Minibinder against S-adenosylmethionine decarboxylase proenzyme

The target is S-adenosylmethionine decarboxylase proenzyme from Pseudomonadota, possibly one domain of the full sequence.

Target sequence: MNALARLGMVSESPSENQTTTVSVEPAKDYFVERDGIKYAGMHLLIDLWGASNLDSPELIDKTLCAGAIEAGATILHHHFHHFTPNGGVSGVVVLAESHISIHTWPERNFAALDVFMCGVCDPYKVIPFLREAFKPTHVQVNEQKRGLIA

Starting binder sequence: SKHFNKKLSDKEQIKLIREFLDENEELFKFFEENYKQFKKDKKKNKKLTDSMFYKPFVEVFRKIYYEKHGYEVSPDIFEKVLKEELKKRKR

Predicted structure:
Amino acid sequence: MNALARLGMVSESPSENQTTTVSVEPAKDYFVERDGIKYAGMHLLIDLWGASNLDSPELIDKTLCAGAIEAGATILHHHFHHFTPNGGVSGVVVLAESHISIHTWPERNFAALDVFMCGVCDPYKVIPFLREAFKPTHVQVNEQKRGLIA
Amino acid sequence: SKHFNKKLSDKEQIKLIREFLDENEELFKFFEENYKQFKKDKKKNKKLTDSMFYKPFVEVFRKIYYEKHGYEVSPDIFEKVLKEELKKRKR
């Protein structure tokens, strides 16, 4: 019985959001307005299929931290653990009002991540780092906007 | 939401999560070790709050739980159990 969550996000064209002026000197504002919708953050659920290099906590830590920085986030804490016997890795990267988490199954060439980012950070910028480091054959992304203000 | 097993009560989910943590001692040790490091980091960085600690760990544990059991449990219930088990096992 496979009852998966349906994450239907029908986003209007990004062009509507292009007219929104972003403050050049923003305070710590966790809201972004796009397509007439204001929200506090975006949560990406990312599955990596056919991936490699999933058994190195050092590589995974470095990859996620670099991706978070490229996405515009500030790292406050990170911690990774290498499990026995199958060598999977769990880890968290705690960001200002945000996070990344991961667990890997090297024996299945599979990793599950969630990337939650607030404010003007762009969690999608993490994905090229995941592709480069882990060489997945397929990346599935499910997006959820959080703190939606109508 | 009923994306989780909709036939399970809160009480049933609590029991299942406790059993999961008991069966996965290394996962709980990872959580405990990170809690100790997080508290040290919090002393050095006032931006860190206790709530920042639990949410990403709940998501790690839920990923592993789902892979093993094929169904989801509530993140809020998982967080509650983690808080309770952390206090209980420190006695």

Every structure, contact and binding outcome on this page is a computed prediction, and nothing here has been measured in a laboratory.

Round 1 tests E59S on the starting binder. Glu59 sits on helix 3 and lies against the target's Asp114, an uneasy neighbor because both side chains are negatively charged. The change is predicted to diminish binding greatly, so the starting binder remains the running best. With Ser59 the model settles on no pose that can be trusted, so its contacts cannot be read. Removing the like charge might have been expected to help, and the contacts do not explain why it doesn't.

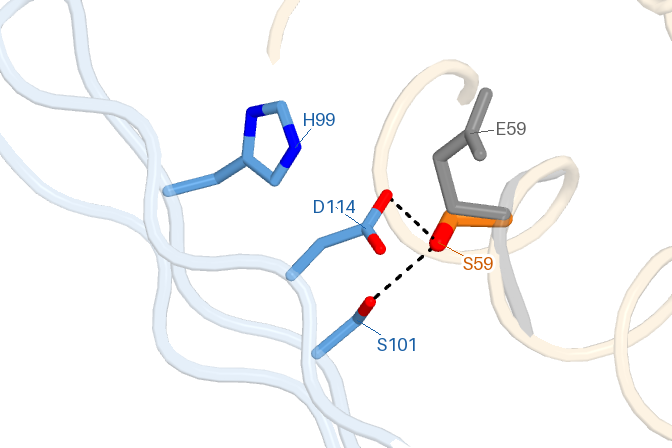
Close-up of E59S, with the old side chain in gray, the new one in orange, and the target's His99, Ser101 and Asp114 in blue. These views use one predicted model apiece and draw its polar contacts as dashes; the text counts only contacts that most of the models share.

Round 2 tests F57M, also on helix 3. Phe57 rests its aromatic ring on the target's Val92. The modelled interface improves by a large margin, and F57M is carried forward. Met57 only grazes Val92, so the gain does not come from a fuller contact there. Methionine is still nonpolar and suits a valine neighbor, but the contacts leave the size of the improvement unexplained.

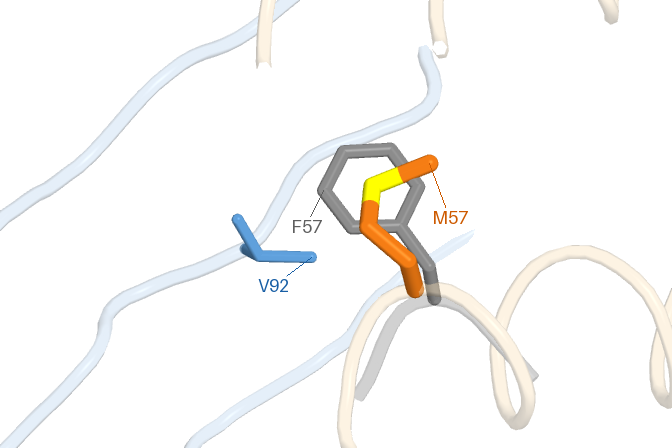
Close-up of F57M beside the target's Val92.

Round 3 combines N5Q + Q37S. Asn5, in a loop, has no steady contact with the target, while Gln37 on helix 2 lies against the target's His77. The pair is predicted to be advantageous, a plain gain, and both changes join the running best. Gln5 still has no steady contact, and the smaller Ser37 makes only light contact with His77 and His79. The two were not tested apart, so neither can be credited, and the contacts offer no clear reason.

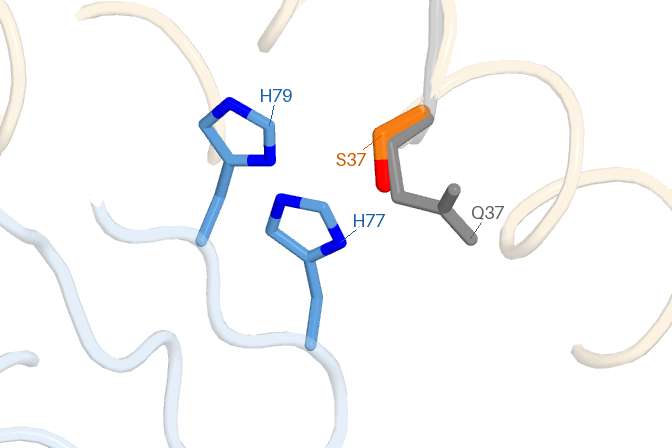
Close-up of Q37S with the target's His77 and His79.

Round 4 combines L48W + K63R. Leu48, in the loop before helix 3, covers the target's Leu76. Lys63, on helix 3, hydrogen-bonds to the target's Ser101 and lies along Ala112 and Leu113. Together the changes are predicted to be severely damaging, and the running best stays. The whole pose shifts: Trp48 still covers Leu76, but Arg63 now forms a salt bridge with the target's Asp47 and touches Ala112, without the bond to Ser101. The binder's Glu33 also loses a hydrogen bond to the target's His81. Arginine keeps the positive charge, so charge alone is probably not enough at position 63, though the tryptophan may share the blame.

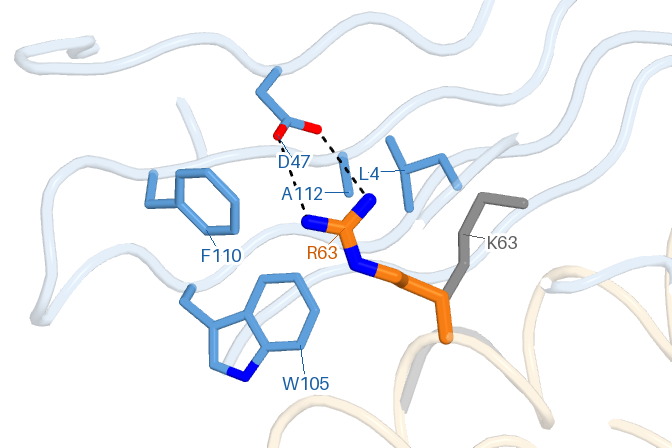
Close-up of K63R, with the target's Leu4, Asp47, Trp105, Phe110 and Ala112.

Round 5 combines F38Y + K63L. Phe38, on helix 2, lies against the target's His77, and Lys63 has the Ser101, Ala112 and Leu113 contacts already described. The double variant is a far poorer predicted binder and is set aside. It has no dependable modelled pose, so the fate of either contact is unknown. Leucine cannot replace lysine's charge or its hydrogen bond, which is a likely part of the loss, but the effect of F38Y cannot be separated from it.

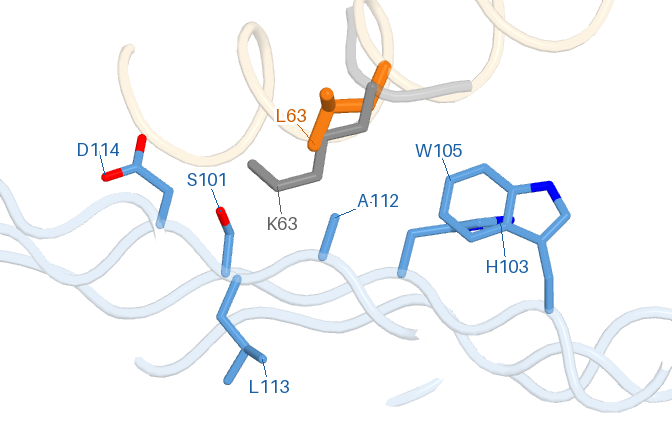
Close-up of K63L, with the target's Ser101, His103, Trp105, Ala112, Leu113 and Asp114.

Round 6 combines S37H + K47D. Ser37 lightly touches the target's His77 and His79, and Lys47, in the loop after helix 2, grazes Leu76. The modelled interface deteriorates plainly, and neither change is kept. His37 lies more fully against His79, while Asp47 of the binder has no steady contact. Elsewhere, Glu26 gains a hydrogen bond to the target's Thr84 and Glu33 loses one to His81. More contact at position 37 does not bring a better prediction here, and the modelled contacts do not show which change is at fault.

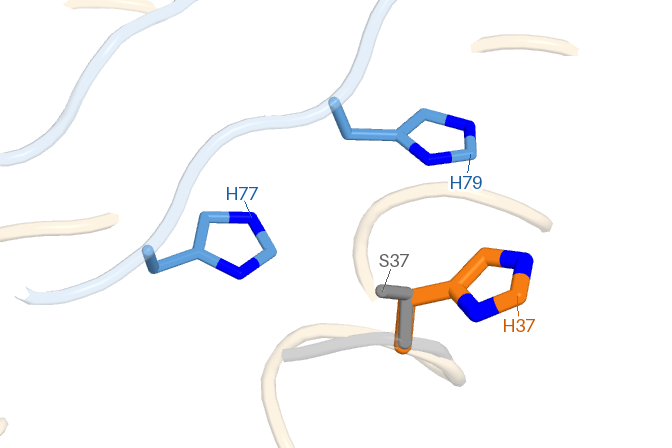
Close-up of S37H with the target's His77 and His79.

Round 7 tests F38M alone. Phe38 covers the target's His77 in the running best. The change is predicted to be tolerated, with binding about the same, so the running best is left as it was. Met38 covers His77 too. A likely reading is that a large nonpolar side chain is enough here and that the aromatic ring is not essential.

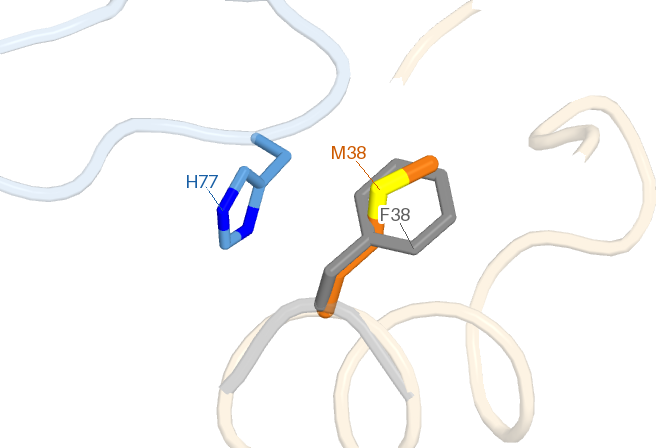
Close-up of F38M with the target's His77.

Round 8 returns to position 59 with E59R. As before, Glu59 stands near the target's Asp114 with the same charge. Predicted binding is essentially unchanged, and the running best keeps its glutamate. Arg59 forms a salt bridge with Asp114 and also lies against His43 and His99 of the target. Opposite charges should attract, yet these added contacts bring no predicted benefit, and nothing in them says why.

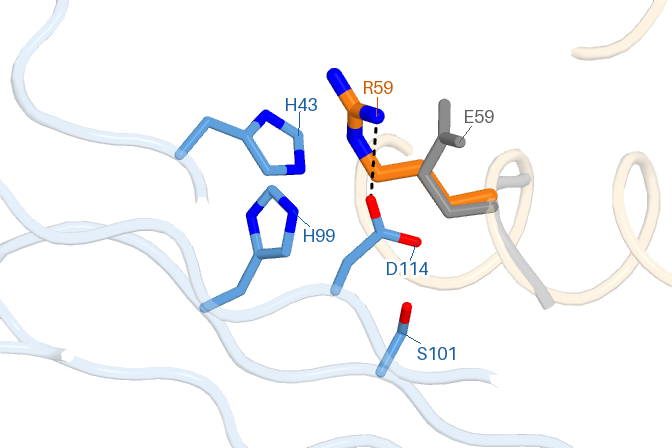
Close-up of E59R, with the target's His43, His99, Ser101 and Asp114.

Round 9 combines E26N + D41F, both on helix 2. Glu26 hydrogen-bonds to the target's His81 and to the backbone of Thr84, and lies against Phe83. Asp41 hydrogen-bonds to His77. The pair is predicted to be badly damaging and is not carried forward. No reliable pose emerges. Phenylalanine cannot make the side-chain hydrogen bond that Asp41 made, and asparagine is shorter and uncharged where Glu26 was, so either change could contribute.

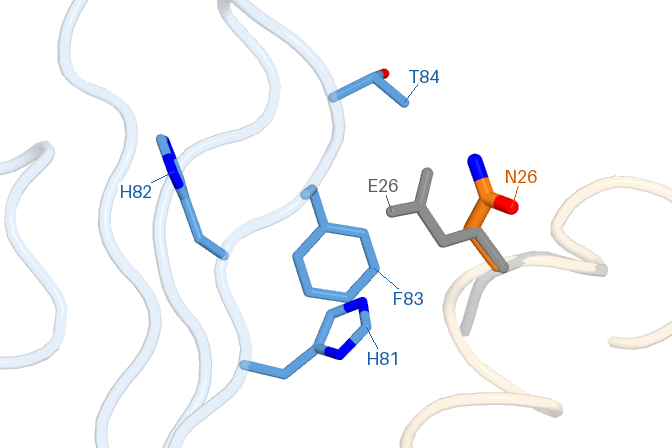
Close-up of E26N, with the target's His81, His82, Phe83 and Thr84.

Round 10 combines E26Y + K63H. It replaces Glu26, with its bonds to His81 and Thr84, and Lys63, with its bond to Ser101. This too is a far poorer predicted binder, and the running best stands. Tyr26 still covers Phe83 and His63 still touches Ala112, but the hydrogen bonds from both positions are gone. Losing those polar links probably costs more than the remaining contact returns, though the two losses cannot be weighed separately.

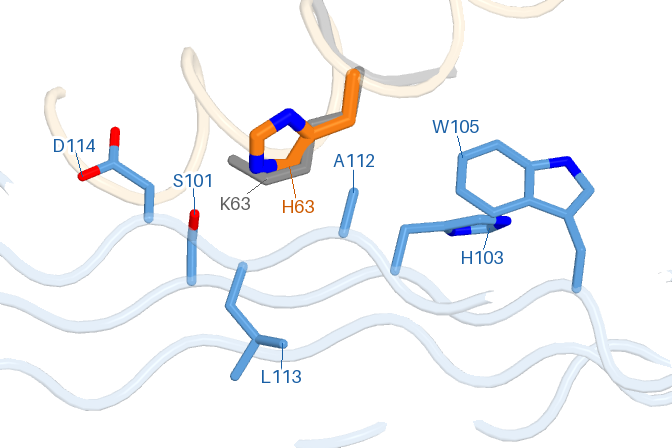
Close-up of K63H, with the target's Ser101, His103, Trp105, Ala112, Leu113 and Asp114.

Round 11 tests K63Y by itself. Lys63 is again the residue bonded to Ser101 and resting on Ala112 and Leu113. Predicted binding falls sharply, and the lysine is retained. Tyr63 keeps only the contact with Ala112, while the binder's Phe30 newly touches the target's Gly91. Since this is a single change, the loss belongs to position 63, and the missing hydrogen bond to Ser101 is a plausible cause.

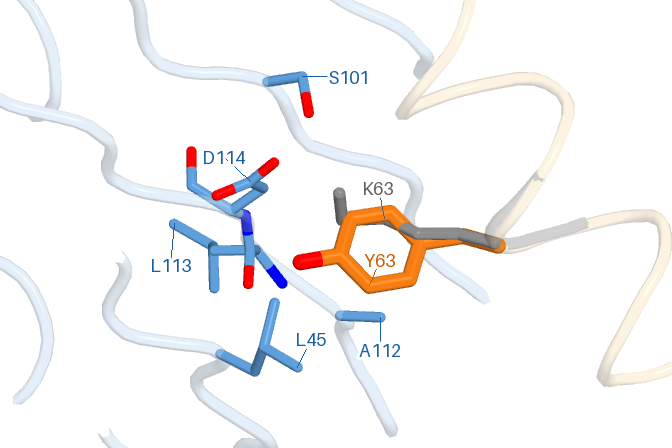
Close-up of K63Y, with the target's Leu45, Ser101, Ala112, Leu113 and Asp114.

Round 12 tests F38E, placing a negative charge where Phe38 covers the target's His77. The change is predicted to be severely damaging, and Phe38 stays. The model gives no trustworthy pose for Glu38. Glutamate is a poor substitute for a large nonpolar surface, which probably explains the contrast with the tolerated methionine.

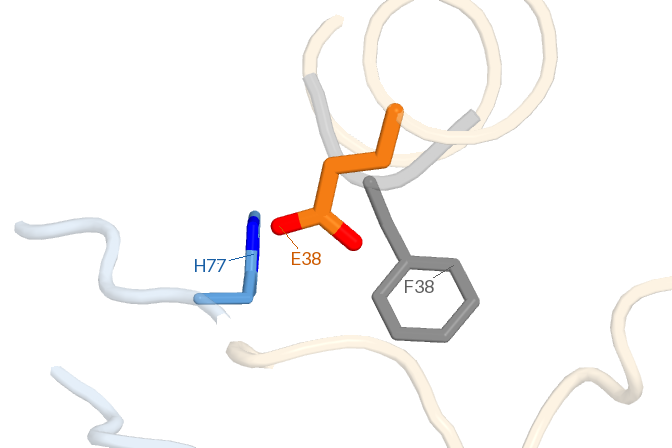
Close-up of F38E with the target's His77.

Round 13 combines M52L + K55E on helix 3. Met52 lies against the target's Val94, and Lys55 only brushes His99. The combination is a better predicted binder by a plain margin, and both changes are carried forward. Leu52 covers Val94 and also reaches Glu97, while Glu55 has no steady contact. The gain comes even though Glu33 loses its hydrogen bond to His81. Leucine's nonpolar side chain suits Val94, but the credit cannot be divided between the two changes.

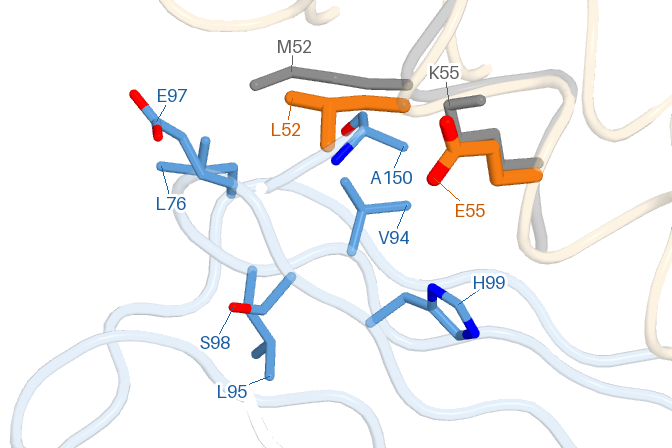
Close-up of M52L and K55E, with the target's Leu76, Val94, Leu95, Glu97, Ser98, His99 and Ala150.

Round 14 combines N45V + E59L. Asn45, in the loop after helix 2, slightly touches the target's Leu76, and Glu59 lies against Asp114. The modelled interface deteriorates plainly, so both original residues remain. Val45 covers Leu76 more fully and Leu59 touches His99 as well as Asp114, but Lys63 no longer rests on Asp114. That disturbance may matter, although which change drives the result is unresolved.

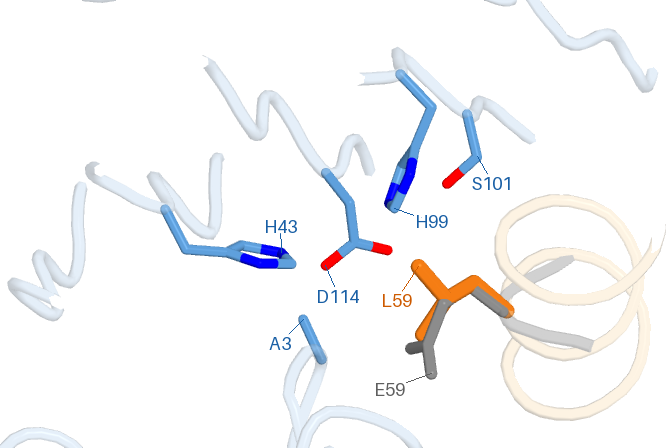
Close-up of E59L, with the target's Ala3, His43, His99, Ser101 and Asp114.

Round 15 combines E26D + P56N. Glu26 bonds to His81 and the backbone of Thr84 and lies against His81 and Phe83. Pro56, on helix 3, covers the target's Val92 and His99. The pair is predicted to diminish binding greatly, and neither change is kept. The modelled pose is too uncertain to interpret. Aspartate keeps the charge of Glu26 but is shorter, so reach may matter there. Replacing nonpolar proline with polar asparagine is an equally open suspect.

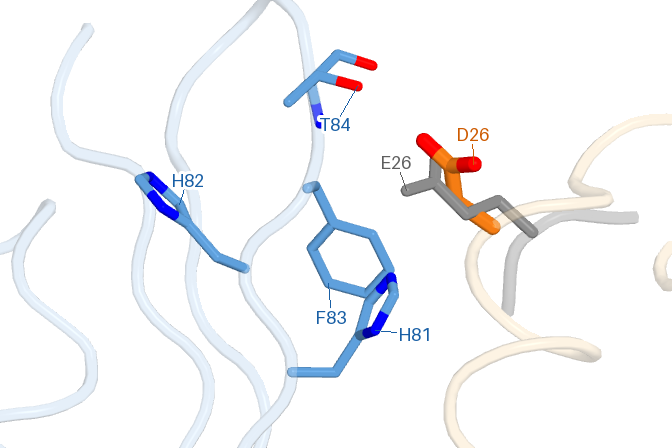
Close-up of E26D, with the target's His81, His82, Phe83 and Thr84.

Round 16 tests S51L on helix 3. Ser51 has no steady contact with the target. The change is predicted to be severely damaging, and the serine stays. Leu51 comes with no pose firm enough to interpret. Leucine is larger and nonpolar, but no contact shows how that produces the loss.

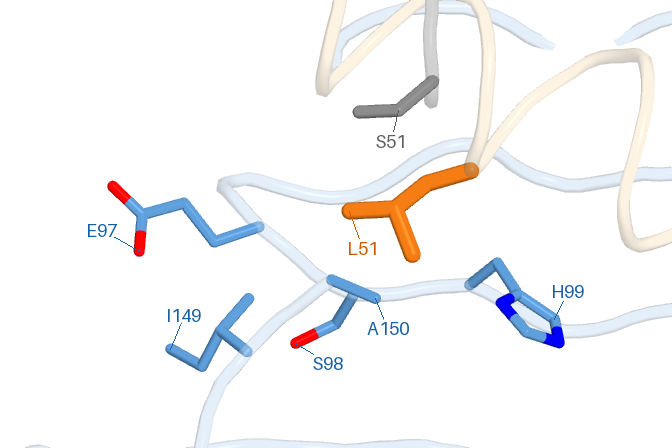
Close-up of S51L, with the target's Glu97, Ser98, His99, Ile149 and Ala150.

Round 17 tests E26W alone, again replacing the glutamate that bonds to His81 and Thr84. It is a far poorer predicted binder, and Glu26 is kept. Trp26 covers Phe83 and His103, but both hydrogen bonds disappear and neighboring Leu27 loses its contact with Phe83. Extra aromatic surface apparently does not make up for the lost polar links.

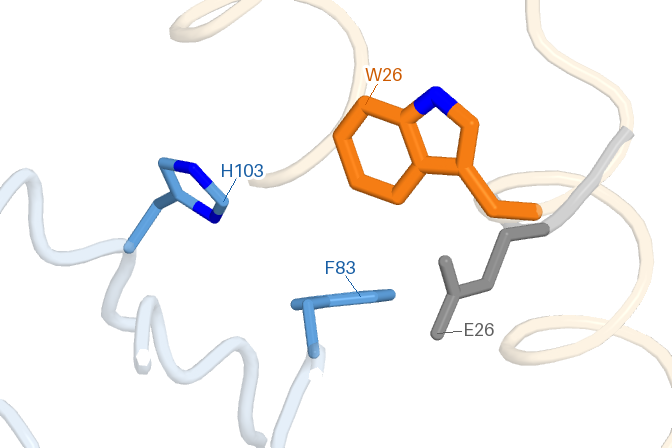
Close-up of E26W with the target's Phe83 and His103.

The overall best is the running best after round 13. It carries N5Q, Q37S, M52L, K55E and F57M, and is predicted to bind far better than the starting design.

Final binder sequence: SKHFQKKLSDKEQIKLIREFLDENEELFKFFEENYKSFKKDKKKNKKLTDSLFYEPMVEVFRKIYYEKHGYEVSPDIFEKVLKEELKKRKR

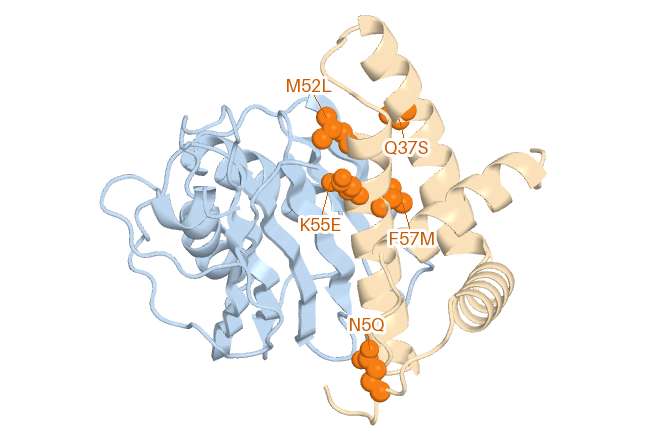
The whole final complex, with the target in pale blue, the binder in pale orange, and the side chains that differ from the start shown as orange spheres.

What this target wants from a binder, as far as the predictions go, is polar anchors set among nonpolar contacts. At position 26 they favor glutamate, bonded to His81 and Thr84; every replacement tried there fares much worse, though only tryptophan was tested alone. At position 63 they favor lysine, which bonds to Ser101 and pairs with Asp114 in the final model; tyrosine fares far worse alone, as do arginine, leucine and histidine in combinations. Position 38 needs a large nonpolar side chain over His77: phenylalanine and methionine serve about equally, while glutamate should be avoided. Methionine is favored at 57, and leucine at 52 belongs to a helpful pair. Position 59 accepts glutamate or arginine but not serine, and leucine there is doubtful. Serine 51 is best not swapped for leucine, despite its lack of contact. The broader caution is that added contact, or a corrected charge, does not by itself predict a better binder.